An arginine on a helix of bacterial 2-amino-4-hydroxy-6-hydroxymethyldihydropteridine pyrophosphokinase, an enzyme of folate synthesis, offered a binder both a positive charge and a long aliphatic stem. The binder here was a nanobody, numbered sequentially along its chain rather than by an antibody scheme.

Target sequence: MERVFIAIGSNKGRRSDNVIDALRKMERGIAIRKVSPFFTTPPAEGAKGGVFINGAIEGVTSLSPDKLLLFLHGIEKSMGREFPHKIGDERTIDLDIIFYGNRIIKTETLTIPHHRYRTRNFMVFPLYEIAPDISDPETGETISDIYLRLVKNGNY

Starting nanobody: QVQLVESGGGLVQAGDSLRLSCAASGRTFLLSTMGWFRQAPGKERERVASINLIEGSTDYADSVKGRFTISRDNAKRTLYLQMNTLKPEDTAVYYCAAKNIYDNTYWGQGTQVTVSS

The predicted pose of the binder on its target:
Amino acid sequence: MERVFIAIGSNKGRRSDNVIDALRKMERGIAIRKVSPFFTTPPAEGAKGGVFINGAIEGVTSLSPDKLLLFLHGIEKSMGREFPHKIGDERTIDLDIIFYGNRIIKTETLTIPHHRYRTRNFMVFPLYEIAPDISDPETGETISDIYLRLVKNGNY
Amino acid sequence: QVQLVESGGGLVQAGDSLRLSCAASGRTFLLSTMGWFRQAPGKERERVASINLIEGSTDYADSVKGRFTISRDNAKRTLYLQMNTLKPEDTAVYYCAAKNIYDNTYWGQGTQVTVSS
């Protein structure tokens, strides 16, 4: 069993219902321990769809990193990723692995920790709410350290 | 398994303000909605206010719009109802309610609010 952190995002349709559905589906392979508050961001200039809502979960899983990736991808597909134009050009749900235990994985298909999370307030802010004291296994920084840097640089 | 405990009720005069609190414990991280309901003597229980815990949107019964405010503190796992400009018709037992992502509903024990003229 490994401790995992998964980012959740939605900007399509009834976003809260999408998040709820994704949480239910994730429980089939992840024992969820914590769910962050969800944050809203305005759509990027020219972007389709409504504002994003973003959060994160902490859980434990017996799935390997590659199997966890396939599991999360399967949830995204089942929630309409293949046919975005039927219900709009937006994303119903995005599920990203941020951490998988203390492992550092860099393959063609998987980068753990998530390669861009340290600069993304929509990933760091939810992590700060549920696990401010965990350390990035690659850099040694705590989530609190990364959060403070983002806030200091004007990333809200 | 979610437990809800209301506090802050009491006897006040018309025009006064009162703040209700609802402390939530247990598996609160899977809650999707929280709200306040009330039941006056001889009446059916009615929704007063609700908040979507995912998007943060709020909804109010017409009878309390502009006077009551629902809010929450995620760190304390507490739901609030700020009740301003209270009227005798606001007299009721007020209940905290929560719903999880599986549509299971949890209720508190209720707290009495009495507004005298």

All structures and binding outcomes below were computed, and none was measured.

That arginine, R24, lay on the target's helical surface with S16, V19, I20, L23 and E27. The site continued across strand residues I32 to V35 and I53, and loop residue F38. The nanobody's CDR1 reached the strand and helix, CDR2 sat around S16, and CDR3 covered R24. Each mutant was compared with the parent sequence, meaning the best design up to that point.

F29->E + I54->T + Y102->W greatly reduced predicted binding. In the parent, F29 had rested on the target's I32, R33 and V35, I54 on S16, V19, I20 and F38, and Y102 on R24, with a hydrogen bond to E27. No reliable complex emerged, perhaps because polar groups had replaced hydrophobic ones at 29 and 54.

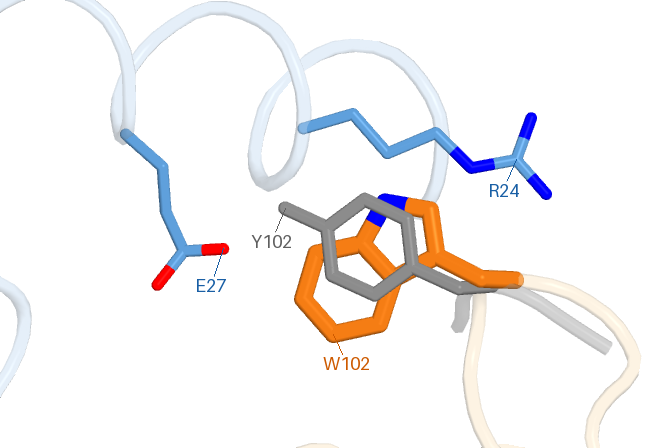
Y102->W overlaid on the parent pose near R24 and E27, with the old side chain gray, the new one orange and target residues blue. Only one of the repeated predictions is pictured each time, with dashes for its possible hydrogen bonds; the text counts only contacts that most of the models share.

With F29->A + I54->H + I101->M, predicted binding again fell sharply, and the placement was uncertain. I101 had packed against the target's I20, L23 and R24, its backbone hydrogen-bonding to R24. Shrinking one hydrophobic side chain, making another polar and unbranching a third could each have loosened the fit.

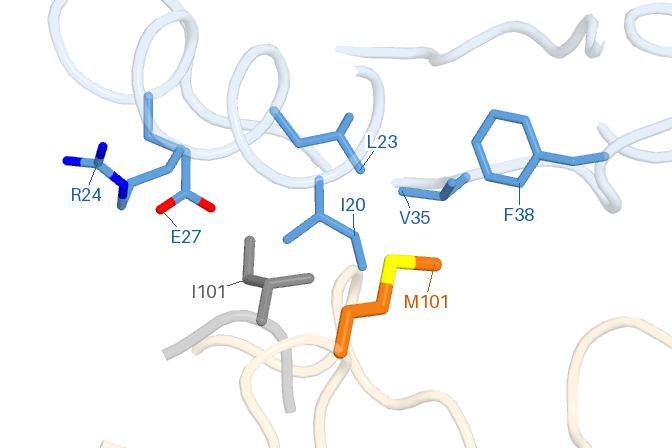
I101->M near target I20, L23 and R24.

F29->N + E55->L improved predicted binding and became the parent sequence. N29 traded aromatic packing for hydrogen bonds to the target backbone at I32 and R33, while still leaning on R33. L55 kept contact with S16 and I53 but gave up glutamate's salt bridge to R15 and hydrogen bond to S16. The nanobody's L30 also settled onto E27 and I32. Neither replacement could be credited alone.

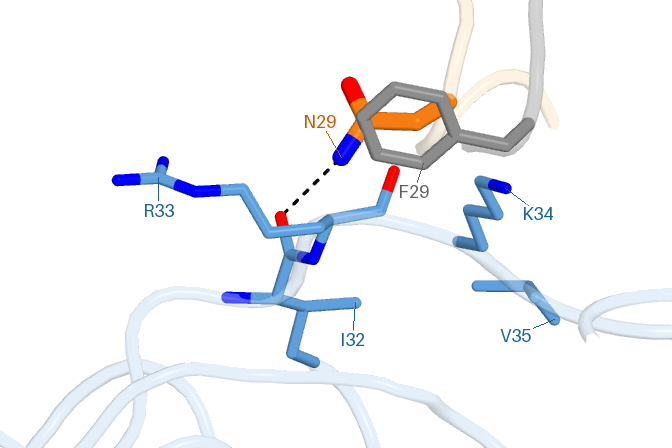
F29->N beside target I32 to V35.

For L30->K + S32->K + Y102->R, predicted binding was greatly reduced, with no dependable pose. The old side chains had touched the target's E27 and I32, I20, and R24, respectively. Long cations plausibly suited neither the hydrophobic surfaces nor the positive R24.

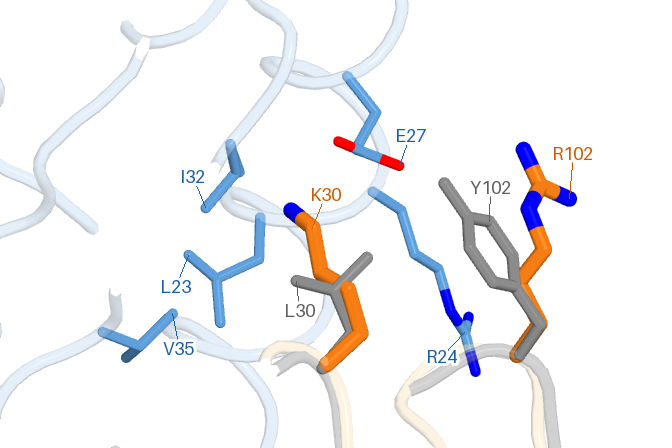
Y102->R + L30->K overlaid on the parent pose near target R24, E27 and I32.

D103->L reduced predicted binding severely and left the complex undefined. Aspartate had formed a salt bridge with the target's R24. Leucine removed that pairing, but its hydrophobic bulk beside a charged group may have mattered as much or more.

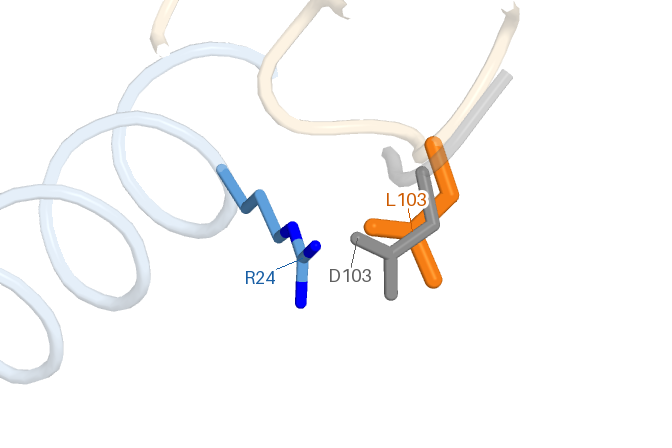
D103->L near target R24.

Predicted binding improved with N29->V, which was carried forward. Valine surrendered the backbone hydrogen bonds and instead packed along the target's R33, K34 and V35, while the nanobody's Y102 gained packing against E27. A compact, branched side chain apparently fitted this strand better, since even arginine and lysine offer nonpolar stems.

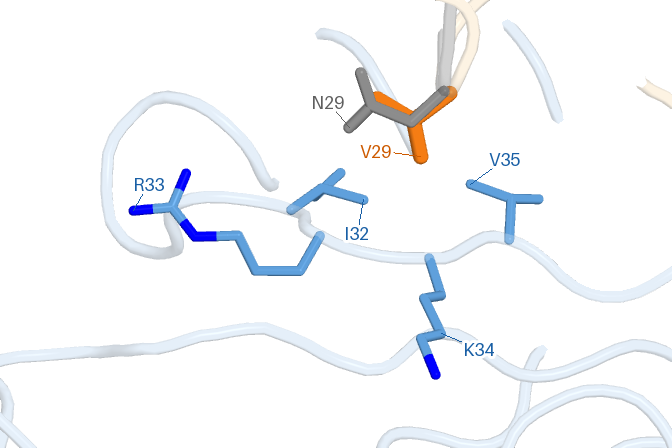
N29->V beside target I32 to V35.

I54->Y + L55->S + Y102->D brought a large reduction in predicted binding and no trustworthy pose. Tyrosine may have crowded the target's S16, V19 and F38, and serine offered little to replace leucine against I53. Aspartate would also have put a negative charge where Y102 had hydrogen-bonded to acidic E27.

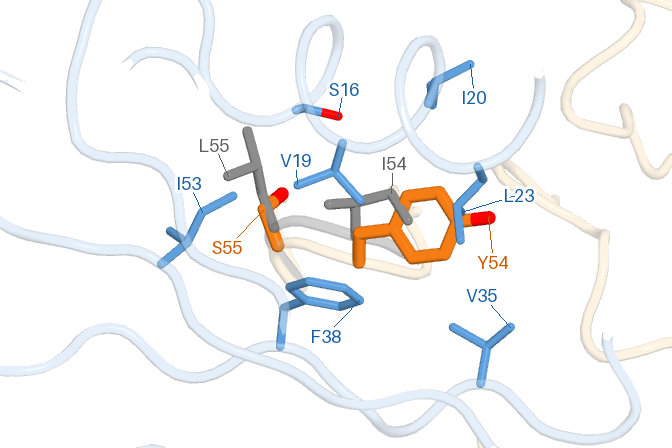
I54->Y + L55->S overlaid on the parent pose near target S16, V19, F38 and I53.

V29->F + D103->S reduced predicted binding. The ring reached the target's I32 and retained R33 and K34, but lost V35. D103 had only grazed R24 in this parent, and serine made no lasting contact, so the change at 29 seemed the likelier cause.

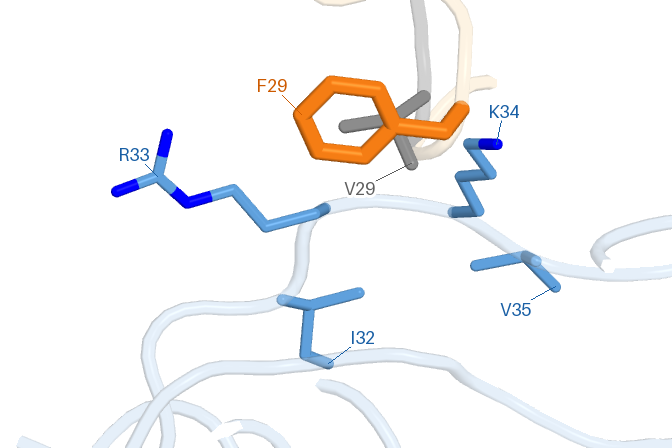
V29->F beside target I32 to V35.

Predicted binding was also reduced by V29->F + S32->V. F29 again missed the target's V35, and Y102 stopped packing on E27, while the nanobody's V32 touched I20 as serine had. The repetition suggested that phenylalanine was too bulky at 29, although it was not tested alone.

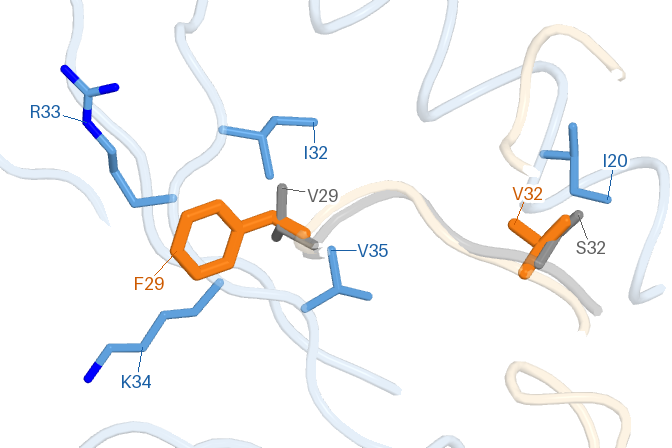
V29->F + S32->V near target I20 and I32 to V35.

I101->V left predicted binding essentially unchanged, and isoleucine was retained. Valine preserved the packing on the target's I20, L23 and R24 and the backbone hydrogen bond. The nanobody's I54 gained contact with I20, whereas Y102 lost its hydrogen bond and packing with E27, so that bond appeared dispensable here.

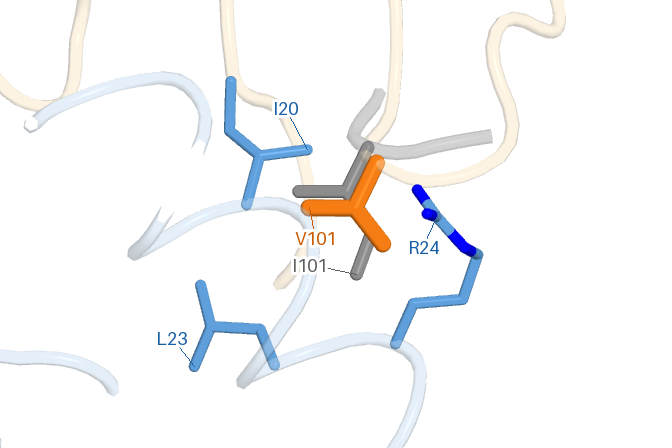
I101->V against target I20, L23 and R24.

After V29->E + N52->S + I54->H, predicted binding was far lower and the docking unresolved. N52 had scarcely reached the target's S16. The likelier costs were a charge replacing valine on the strand and a polar ring replacing isoleucine beside V19 and F38.

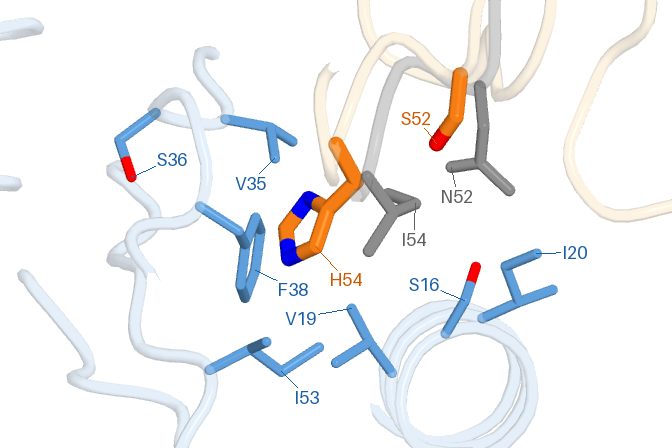
I54->H + N52->S overlaid on the parent pose near target S16, V19 and F38.

S32->V + I54->L + D103->S improved predicted binding, giving a new parent sequence. L54 moved off the target's S16 and V19 onto I20, kept its packing with F38, and formed a backbone-to-backbone hydrogen bond with F38. V32 stayed on I20, and S103 made no steady contact, showing that the model could do without aspartate. Leucine's different branching may have let the backbones meet, but its effect was not isolated.

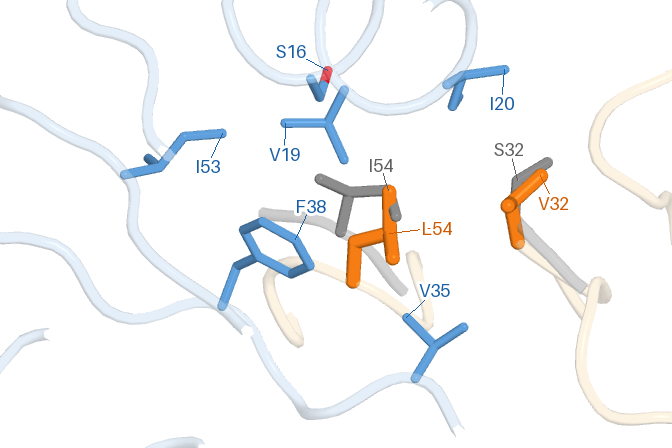
I54->L + S32->V near target S16, V19, I20 and F38.

L30->F + Y102->F strongly reduced predicted binding. F30 still contacted the target's E27 and I32, and F102 still lay on R24, but it lacked the hydroxyl that had bonded to E27. That bond had been lost harmlessly before, so the contacts did not fully explain the drop.

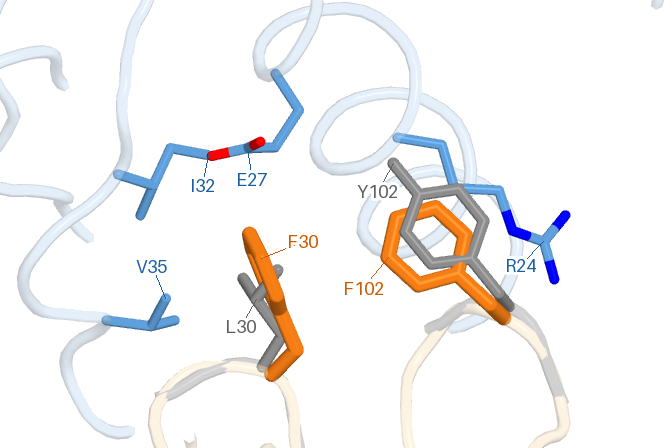
L30->F + Y102->F near target R24, E27 and I32.

Under L30->H, predicted binding was reduced. Histidine hydrogen-bonded to the target's E27 and kept packing there, but lost I32, and Y102 lost its own bond to E27. The new polar contact apparently could not repay leucine's hydrophobic reach to the strand.

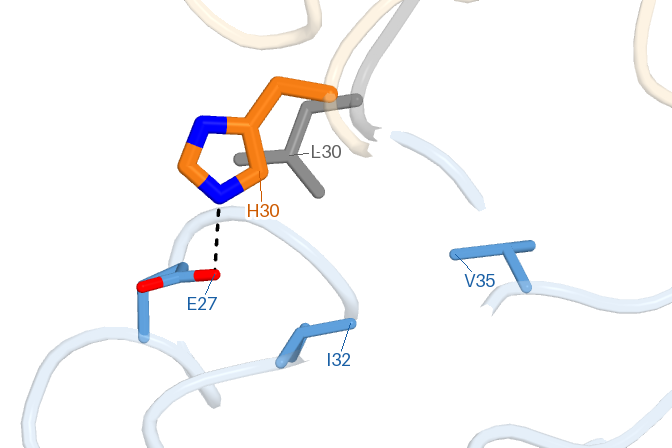
L30->H near target E27 and I32.

S57->T made no appreciable difference to predicted binding and was not kept. Neither side chain at this CDR2 position touched the target consistently, so the extra methyl group probably had nothing to engage.

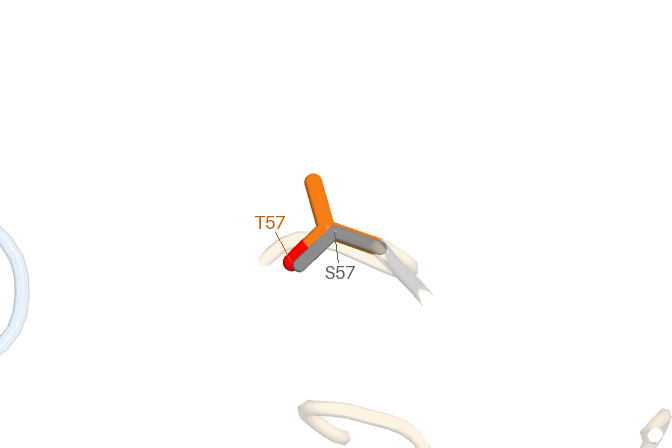
S57->T, with no target residue close enough to draw.

Predicted binding dropped steeply with V32->P + L54->I + L55->E. P32 still touched the target's I20, but I54 returned to S16 and V19, losing I20 and the backbone bond to F38. E55 restored the R15 salt bridge, and both it and N52 hydrogen-bonded to S16. These polar gains evidently fell short, and proline may also have strained CDR1.

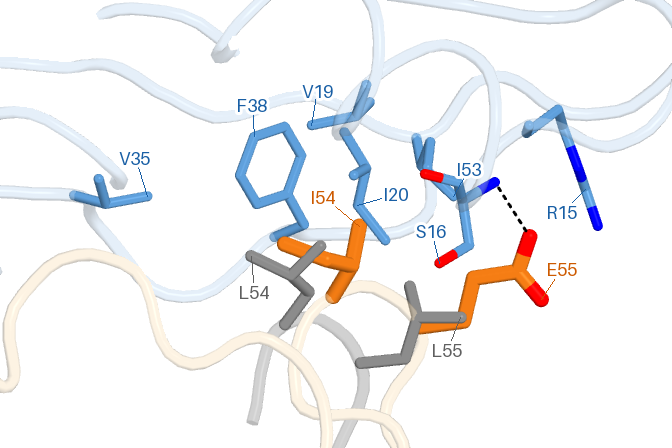
L54->I + L55->E near target R15, S16, I20 and F38.

V29->L + I101->A + Y102->T reduced predicted binding markedly, leaving no credible pose. Leucine lengthened the side chain facing the target's R33 and K34. Alanine and threonine probably removed much of the CDR3 surface that had covered I20, L23 and R24.

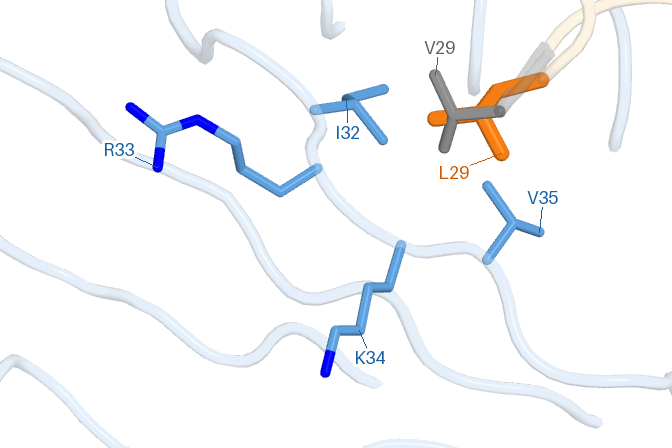
V29->L beside target I32 to V35.

A large reduction in predicted binding followed V29->D + L54->V + L55->F, with the orientation again uncertain. Aspartate replaced nonpolar packing on the target's R33 and K34, valine shortened the reach toward I20 and F38, and phenylalanine added bulk where leucine had met I53. Any of these could have been responsible.

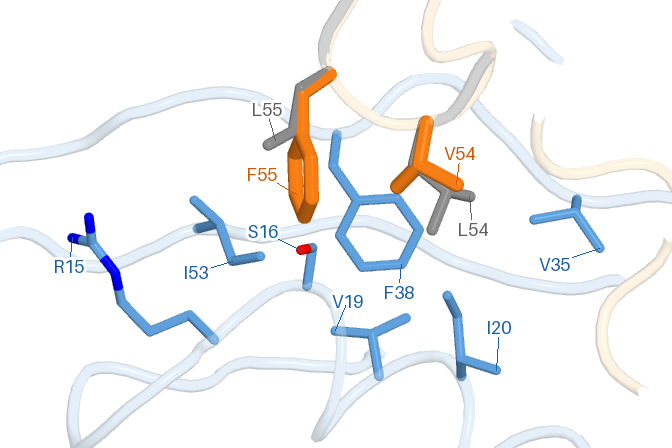
L54->V + L55->F overlaid on the parent pose near target I20, F38 and I53.

The best design overall carried F29->V + S32->V + I54->L + E55->L + D103->S. Its modelled interface was confident, and its predicted binding was greatly improved over the start.

Final nanobody: QVQLVESGGGLVQAGDSLRLSCAASGRTVLLVTMGWFRQAPGKERERVASINLLLGSTDYADSVKGRFTISRDNAKRTLYLQMNTLKPEDTAVYYCAAKNIYSNTYWGQGTQVTVSS

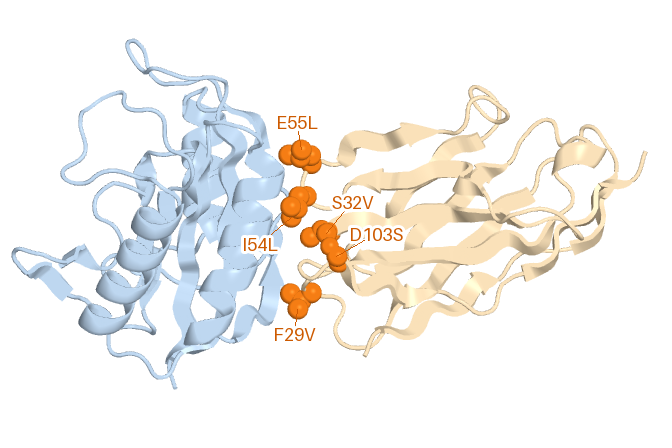
The final complex, with the target pale blue, the nanobody pale orange and the changed side chains as orange spheres.

For this target, the predictions favored mostly aliphatic side chains of modest size. In CDR1, these were valine at 29 against the target's R33 and K34, leucine at 30 spanning E27 and I32, and valine at 32 on I20. In CDR2, they were leucine at 54 on I20 and F38, with a backbone bond to F38, and leucine at 55 on I53. CDR3 did best with isoleucine or valine at 101 over I20, L23 and R24, and tyrosine at 102 between R24 and E27.

The salt bridges from nanobody positions 55 and 103 were not required. The predictions disfavored histidine at 30 and leucine at 103. On the weaker evidence of combined replacements, they also argued against acidic or aromatic residues at 29, polar or aromatic residues at 54, added positive charge, and shrinking 101 and 102 together.